# Reading a minibinder interface with a DUF2325 protein

The starting design is a 94-residue minibinder that lays a four-stranded sheet against its target, a DUF2325 domain-containing protein from Bacillaceae.

Target: MNNTKKTIAIIGGDNKRTIEKLAKREGVNVLHHDGHVKGGGNRTLYKKYVRKADVVIILQGACCHESMYAMKDLCNVYSKPIDYQEGRGITGAFSKAVTLLSA

Starting design: SIEFNLQVLFDAEDGEIMSELRGRRPSREIMRRVRRARRRFRRIDKKNIRAIRRLARRARREFRDLKRAGVRFDADVDFNPDLGTVFVWIYRRN

Folding the sequences together gives this model.
């Protein structure tokens, strides 16, 4: 039996307290970044997140396009499931993450 | 809008520290505490999870003390023992 707690990476949004609260309630680890970067993204940090995560969720309404494209590319390279939450809804993001984890 | 946003990840799995600053540089008092956390992390046995926890706890205490001294900013320090990470997020909105 796998004893490792699942990890969700969430990119976008600035409501860290709510994200942490929901992660505890769902029994998962969360890696959160606000999705805003200077000049084309922070690929090195995003690479660490993708490698550590089991699934990735992008908050489309709270994430710059460069971060979104970087995460899409990295998730493809590392074969990590990724999905996109419209707007900034954290509850919806966790619902999508749980769905990806069950697939 | 933001005045500054500094995010620092201490990764005990590979011993790396990754950081990203957006906006203005935080004050010298804030940066001094970040530099202390970085120095402590470099000296810690990365397999000693209790030492990593103490680093996070100490960083949290130092930022709290700065806020109490009147320095205007917010800090979140997250320790994840399963991932072996300490994440420090320091920011201030306009």
């Amino acid at each position: 039996m796998n004893n490792t707690k699942k990890t969700i990476a969430i990119i976008g949004g600035d409501n860290k307290r709510t994200i942490e609260k929901l992660a505890k309630r769902e029994g998962v680890n969360v890696l959160h970044h606000d999705g805003h970067v200077k000049g084309g993204g922070n690929r090195t940090l995003y690479k660490k997140y993708v490698r550590k995560a089991d699934v990735v969720i992008i908050l489309q309404g709270a994430c710059c396009h460069e971060s979104m494209y970087a995460m899409k590319d990295l998730c493809n390279v590392y074969s990590k499931p990724i999905d996109y939450q419209e707007g900034r809804g954290i509850t919806g993001a966790f619902s999508k993450a749980v769905t990806l984890l069950s697939a | 809008s933001i005045e500054f946003n500094l995010q620092v990840l201490f990764d005990a799995e590979d011993g790396e520290i990754m950081s990203e600053l957006r906006g203005r540089r935080p004050s010298r008092e804030i940066m001094r505490r970040v530099r202390r956390a970085r120095r402590r992390f470099r000296r810690i046995d990365k397999k000693n999870i209790r030492a990593i926890r103490r680093l996070a706890r100490r960083a949290r205490r130092e930022f709290r003390d700065l806020k109490r001294a009147g320095v205007r900013f917010d800090a979140d320090v997250d320790f994840n023992p399963d991932l072996g990470t300490v994440f420090v997020w320091i920011y201030r909105r306009n």

Binder Leu9 and Met18 rest on the target helix carrying Thr44, Leu45 and Lys48, while nearby acidic side chains pair with target Lys48 and Lys52. Strands 3 and 4 of the binder reach across to target Lys16 and the strand running from Asn29 to His33. All structures and changes in binding here are computed predictions, with nothing measured at the bench. Each mutant is compared with the template, meaning the best design up to that point.

## The sheet against the target helix

Leu9Thr, in strand 1, is predicted to be deleterious. The leucine lies against target Leu45 and Lys48, and a shorter, more polar threonine probably covers that surface less well. The mutant cannot be placed reliably on the target, so its contacts are unknown.

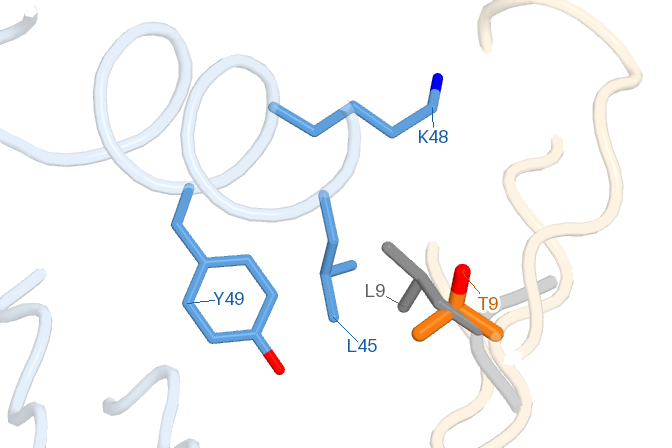
Leu9Thr laid onto the template's pose, with the old side chain in gray, the new one in orange, and target Leu45, Lys48 and Tyr49 in blue. Dashes in these pictures mark polar contacts in a single prediction; the discussion ignores those that don't recur across predictions.

Met18Val, in strand 2, is predicted to be beneficial and becomes the template. Methionine touches target Thr44 and Lys48, whereas valine sits against Thr44 and Leu45. A compact, beta-branched residue suits a strand and may fit the helix more snugly. The gain comes despite binder Trp89 losing target Asp14 and His32, and binder Arg93 losing its salt bridge to that aspartate.

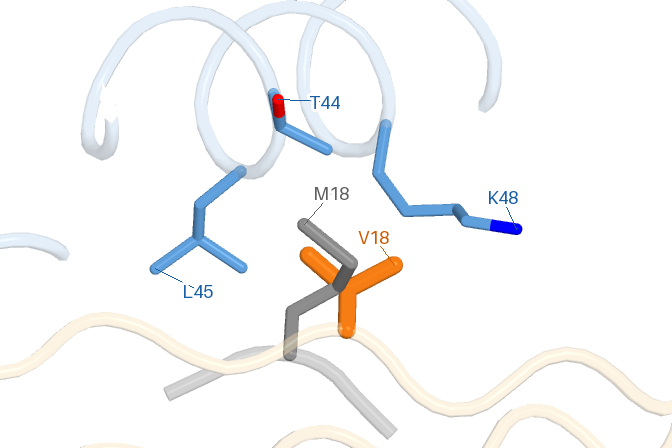
Met18Val beside target Thr44, Leu45 and Lys48.

## The hairpin of strands 3 and 4

For Asn80Met, in strand 3, the prediction is deleterious. The asparagine's hydrogen bond to target Asn29 disappears, and the binder docks differently, with methionine on target Leu45. That bond may help position this template.

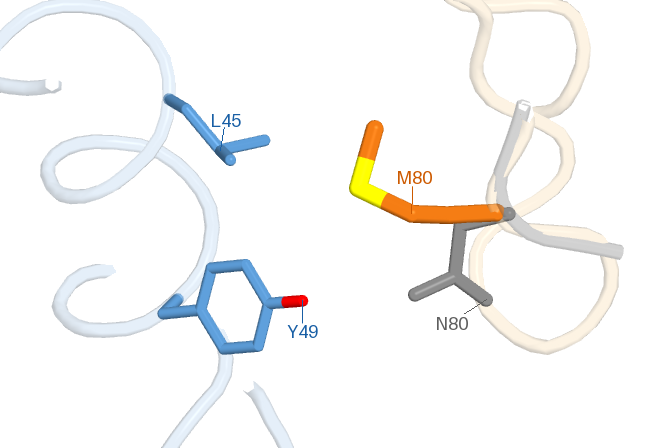
Asn80Met near target Leu45 and Tyr49, with the old binder laid onto the new pose.

Phe87Gln, in strand 4, is predicted to be roughly neutral, so the template stays. Phenylalanine only grazes target Lys16 and Tyr49. Glutamine hydrogen-bonds to target Thr44 and the Leu45 backbone, but in a changed pose that offers no apparent net gain.

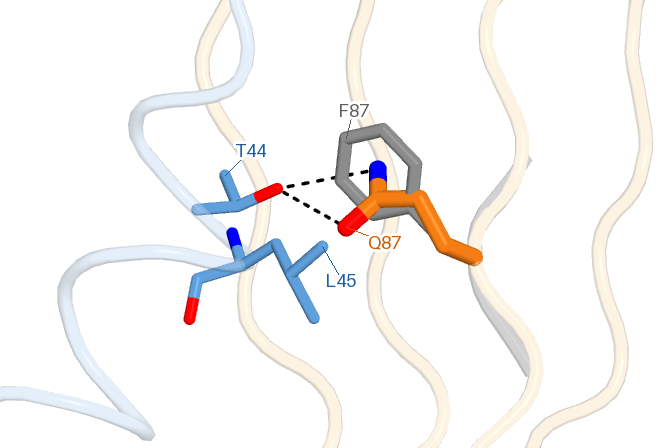
Phe87Gln near target Thr44 and Leu45, with the old binder laid onto the new pose.

Gly84Ile, at the start of strand 4, is predicted to be strongly deleterious. Neither residue holds a consistent target contact, and the added contact between binder Leu9 and target Tyr49 does not explain the loss. Perhaps the adjoining turn needs backbone angles that glycine adopts easily.

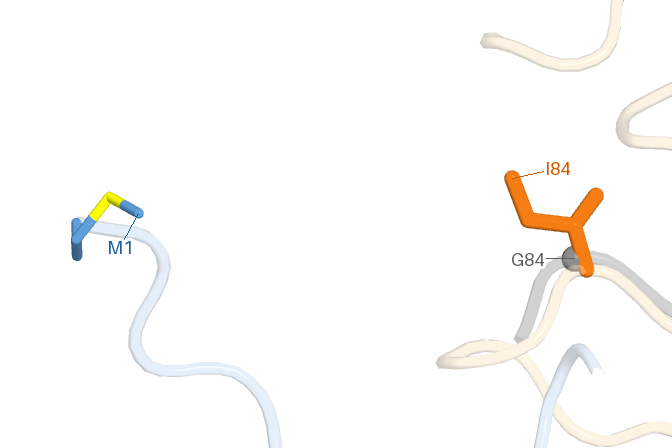
Gly84Ile with target Met1.

Together, Asp76Phe, Phe87Gln and Trp89Gln are predicted to be beneficial, and all three enter the template. In strand 3, position 76 trades a marginal contact with target Arg17 for packing against Lys16. Binder Gln89 hydrogen-bonds to that lysine, where tryptophan only leaned on it, and Gln87 bonds to target Tyr49 and the His32 backbone. The bridge from binder Arg93 to target Asp14 also returns.

Lysine has a greasy stem and a charged tip, so a ring and an amide plausibly make complementary partners. No single mutation can take the credit, and Phe87Gln alone is about neutral.

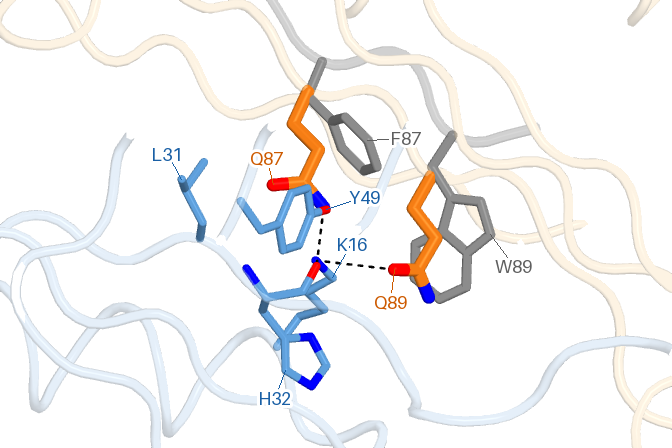
Phe87Gln and Trp89Gln among target Lys16, Leu31, His32 and Tyr49.

## Polar contacts across the sheet

The mutant carrying Leu9Tyr, Glu20Ala and Asp82Asn is predicted to be strongly deleterious. Tyrosine keeps the leucine's partners and adds target Tyr49, and loop residue 82 still bonds to target Asn29. Alanine, however, gives up strand 2's hydrogen bond to target His33 and most of its contact with Asn42. Binder Ser19 and Asn80 also lose their bonds to target Asn42 and Asn29, respectively. These losses are a likely cause, though the mutations are not separated.

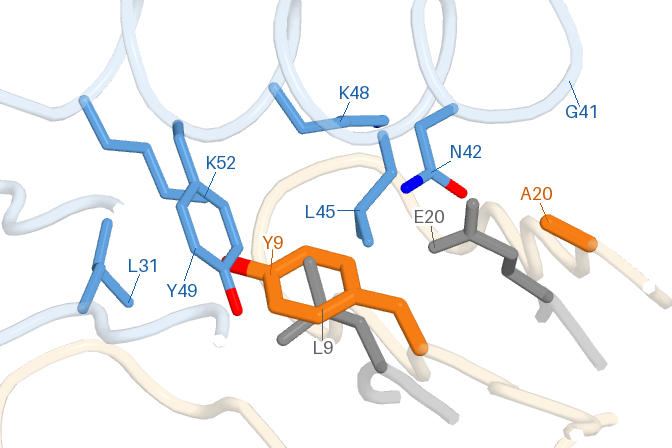
Leu9Tyr and Glu20Ala with target residues including Asn42, Leu45, Lys48 and Tyr49.

Combining Gln7Ser in strand 1 with Glu16Phe and Ser19Phe in strand 2 is predicted to be highly deleterious. The binder shifts, and serine bonds to target Thr44 where glutamine made only glancing contacts. Neither phenylalanine finds a lasting partner, which probably leaves the loss of Glu16's salt bridge to target Lys48 and Ser19's backbone bond to target Asn42 uncompensated.

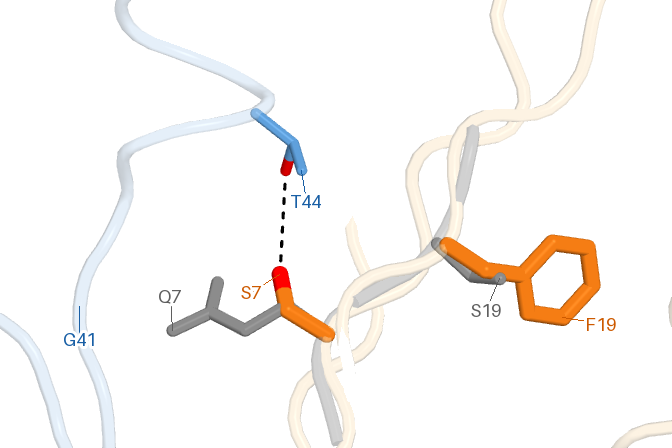
Gln7Ser and Ser19Phe near target Gly41 and Thr44, with the old binder laid onto the new pose.

Arg22Glu, Phe76His and Gln89Arg are predicted to be deleterious as a set. Arg22, in strand 2, pairs with target Asp34, bonds to the His36 backbone and lies along His36 and Val37. Glutamate keeps none of this and may be repelled by the aspartate. In the altered pose, binder positions 76 and 89 both leave target Lys16: histidine brushes target Gly39, and arginine bonds to the backbone of Lys38 and Gly39.

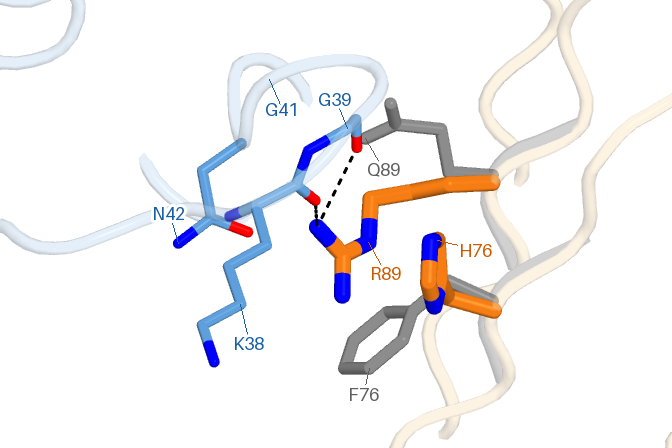
Gln89Arg and Phe76His near target Lys38, Gly39, Gly41 and Asn42, with the old binder laid onto the new pose.

## Around the target strand and the Asn42 loop

Leu83Met, in the binder's hairpin loop, is predicted to be deleterious. Methionine retains leucine's packing with target Thr7 and Leu31, adding contact with Asn29 and a backbone hydrogen bond to Lys52. The contacts do not account for this result.

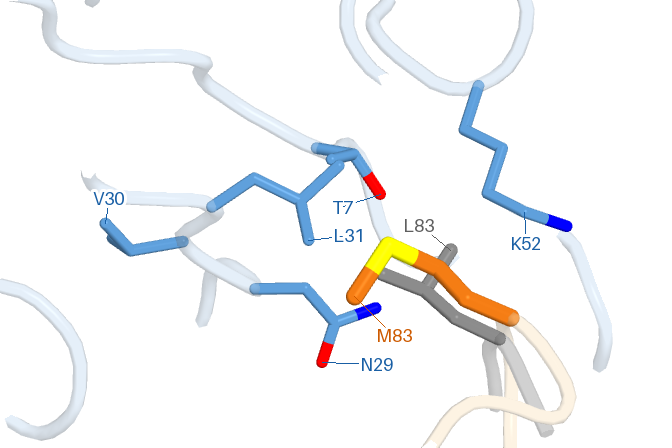
Leu83Met with target Thr7, Asn29, Val30, Leu31 and Lys52.

Gln7Asn is predicted to be beneficial and is carried forward. Both amides touch the target only lightly, around His33 and Leu45, so the effect may be indirect, with a shorter side chain letting the sheet settle. Consistent with that, binder Glu20 gains packing against target His33, binder Gln89 bonds to the target's His32 backbone, and binder Tyr91 meets target Lys16.

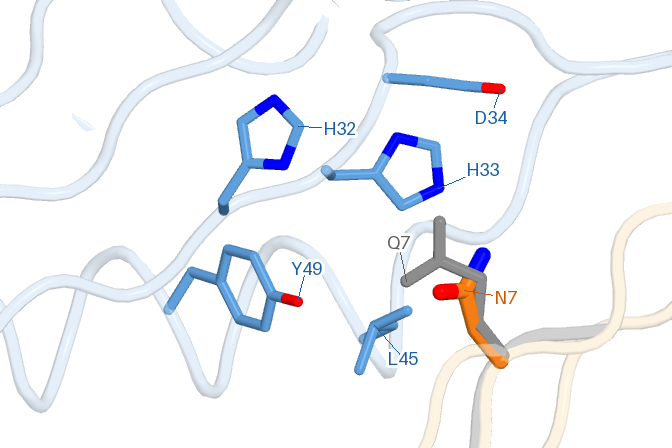
Gln7Asn with target His32, His33, Asp34, Leu45 and Tyr49.

A strongly deleterious effect is predicted for Ser19Val. Serine's faint contact with target Asn42 goes, as does the bond from binder Asp82 to target Asn29. Valine has no stable partner, but these small changes hardly explain so large a drop.

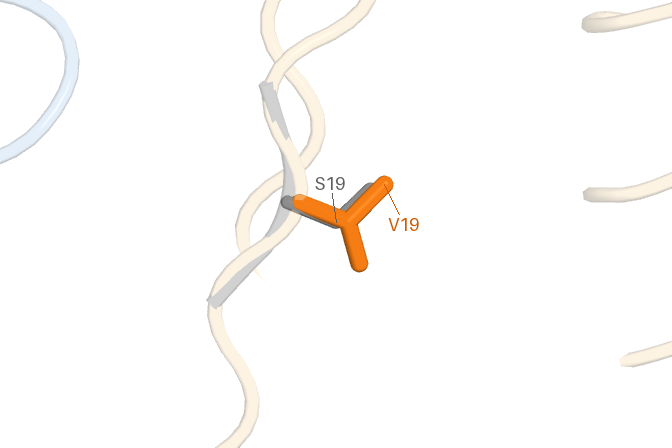
Ser19Val with the old binder laid onto the new pose and no target residue close enough to draw.

Asn80Met, tried on the current template, is predicted to be beneficial and is kept. Here the asparagine merely rests against target Asn29, and methionine extends that contact to the hydrophobic Leu31. Binder Leu9 trades target Lys48 for Tyr49, and binder Asp78 no longer sits near the like charge of target Glu20, although binder Asp82 loses its bond to target Asn29.

On the earlier template this same mutation is deleterious and changes the pose. The mutations adopted since may hold the sheet in place well enough for methionine to pack locally.

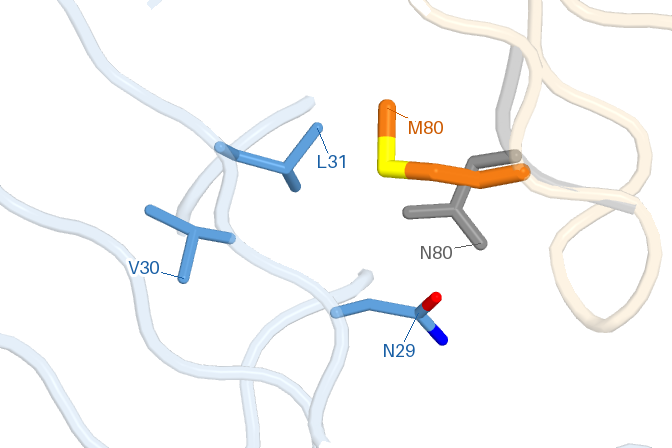
Asn80Met against target Asn29, Val30 and Leu31.

## The binder's loops and adjoining strands

Asp14Ser, Val18Phe and Pro81Lys are together predicted to be strongly deleterious. Serine removes a loop salt bridge to target Lys48, and phenylalanine keeps target Thr44 and Lys48 but loses Leu45. Lysine lacks proline's slight contact with target Met1. Binder Asn7 and Leu9 also lose some packing on the helix, so the bulky ring may be propping the sheet away, though the lost charge could matter as much.

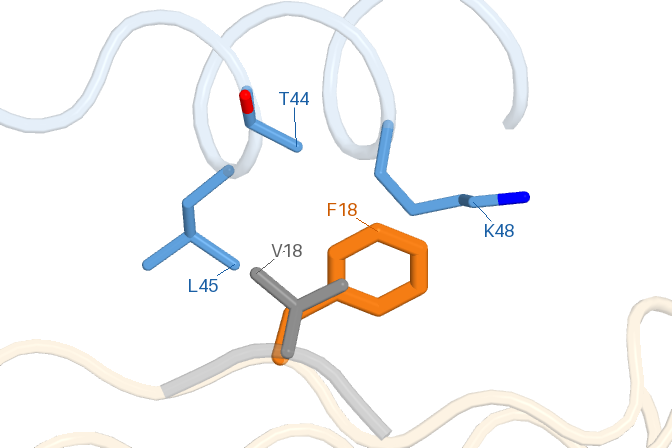
Val18Phe beside target Thr44, Leu45 and Lys48.

Pro81Glu is predicted to be deleterious. Proline hardly reaches target Met1, glutamate makes no lasting contact, and the pose changes. Proline's contribution may lie in shaping the hairpin loop.

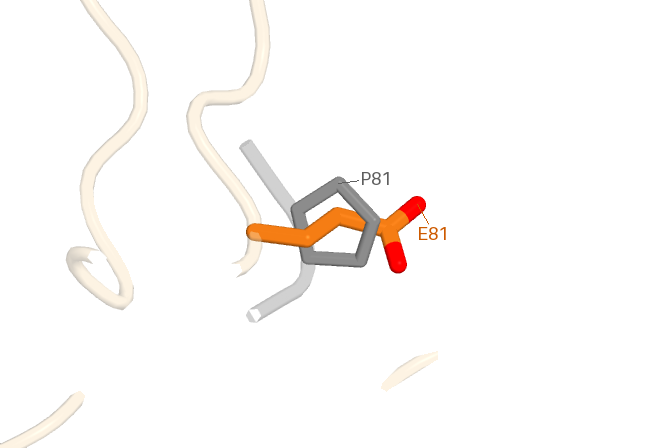
Pro81Glu with the old binder laid onto the new pose and no target residue within drawing range.

With Arg22Asn, Gln87Tyr and Gln89Trp, the prediction is strongly deleterious. The set replaces the arginine that pairs with target Asp34 and both glutamines that bond to target Tyr49, Lys16 and His32. No dependable pose emerges, so blaming the loss of those polar partners remains an inference.

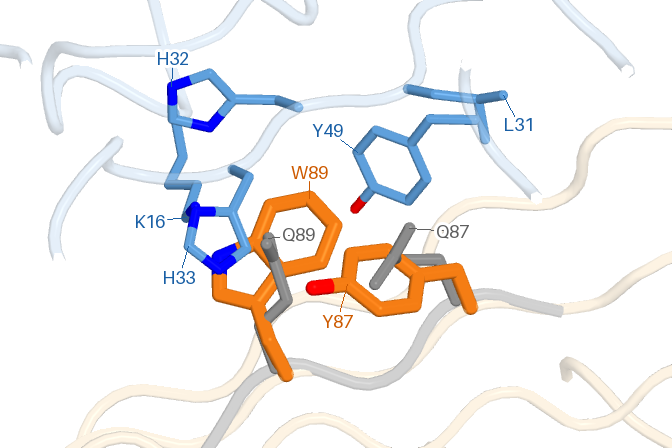
Gln89Trp and Gln87Tyr laid onto the template's pose, near target Lys16, Leu31, His32, His33 and Tyr49.

Leu21Phe, in strand 2, is predicted to be deleterious. Neither side chain engages the target consistently, yet the binder sits differently. The contacts offer no explanation, though a larger ring might disturb the binder's own packing.

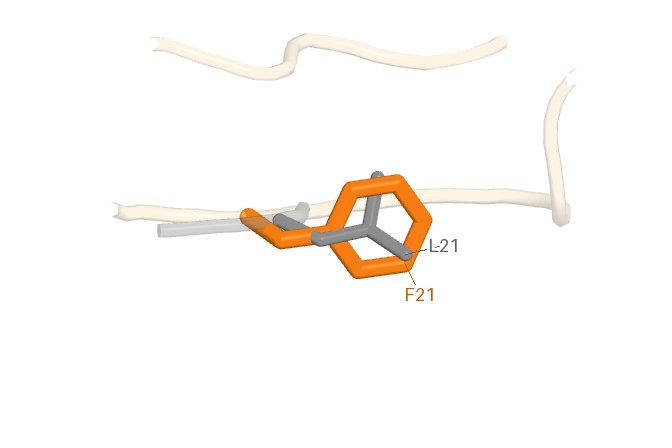
Leu21Phe with the old binder laid onto the new pose and no target residue near enough to show.

Gln89Thr is predicted to be highly deleterious. Glutamine's hydrogen bonds to target Lys16 and the His32 backbone are lost, and threonine ends up against target Lys38 in a different pose. It is probably too short to span the original partners.

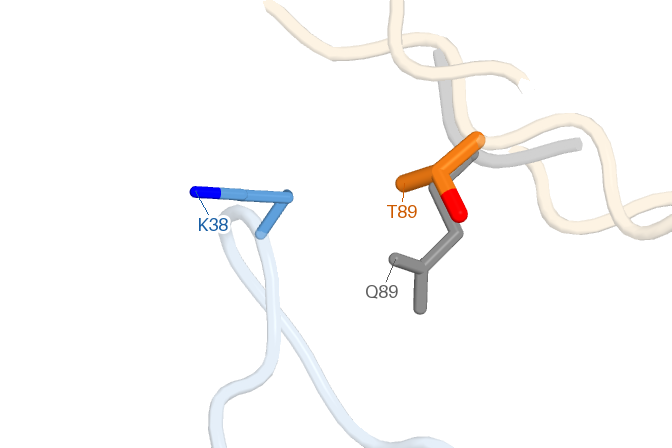
Gln89Thr near target Lys38, with the old binder laid onto the new pose.

In strand 4, Thr85Tyr has a strongly deleterious predicted effect. Threonine just skims target Lys52, whereas tyrosine lies on target Leu45 and Lys48 in a rearranged complex. The ring may compete for the surface that binder Leu9 and Val18 otherwise cover.

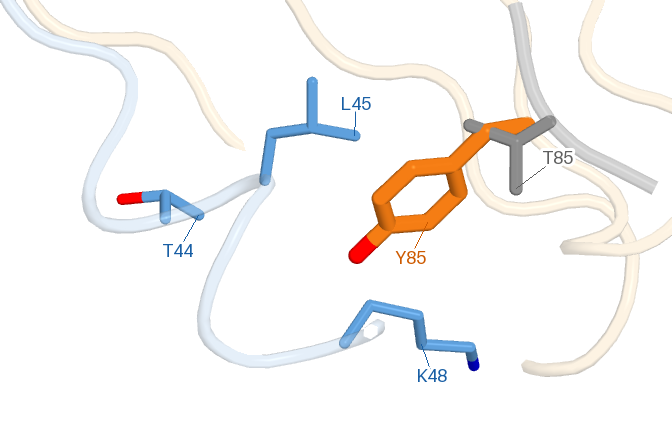
Thr85Tyr near target Thr44, Leu45 and Lys48, with the old binder laid onto the new pose.

## The interface as a whole

The best design carries Gln7Asn, Met18Val, Asp76Phe, Asn80Met, Phe87Gln and Trp89Gln. It is predicted to be far better than the start, and its interface is modelled with confidence.

Final design: SIEFNLNVLFDAEDGEIVSELRGRRPSREIMRRVRRARRRFRRIDKKNIRAIRRLARRARREFRDLKRAGVRFDAFVDFMPDLGTVQVQIYRRN

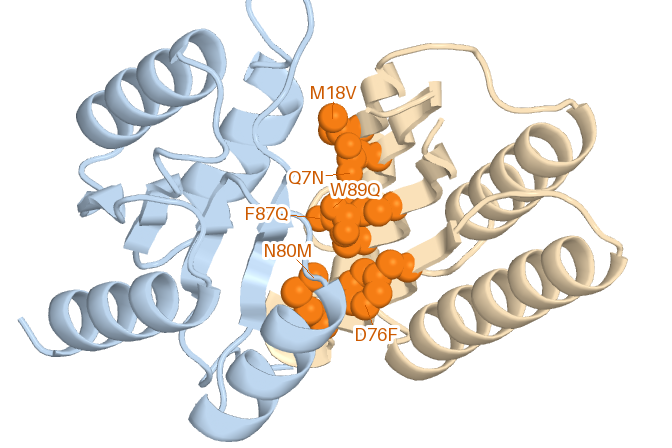
The final complex, with the target in pale blue, the binder in pale orange and side chains that differ from the start as orange spheres.

The predictions favor modest hydrophobic side chains against the target helix, namely binder Leu9 and Val18, with a short amide at position 7. Beside them, binder Asp11, Glu13 and Asp14 supply negative charge for target Lys48 and Lys52. Binder Glu20 engages target His33 and Asn42, while binder Arg22 holds the target's Asp34 to Val37 loop.

Across the sheet, they favor glutamines at 87 and 89, which reach target Tyr49, Lys16 and the His32 backbone, accompanied by phenylalanine at 76. Methionine at 80 suits target Asn29 and Leu31, but is favored only on the template that already has the other mutations.

The predictions argue against aromatic bulk at binder positions 21 and 85, threonine at 9 or 89, and combinations that strip away the charged contacts. They also favor keeping binder Leu83, along with Ser19, Pro81 and Gly84, whose sparse contacts with the target do not make them safe to replace.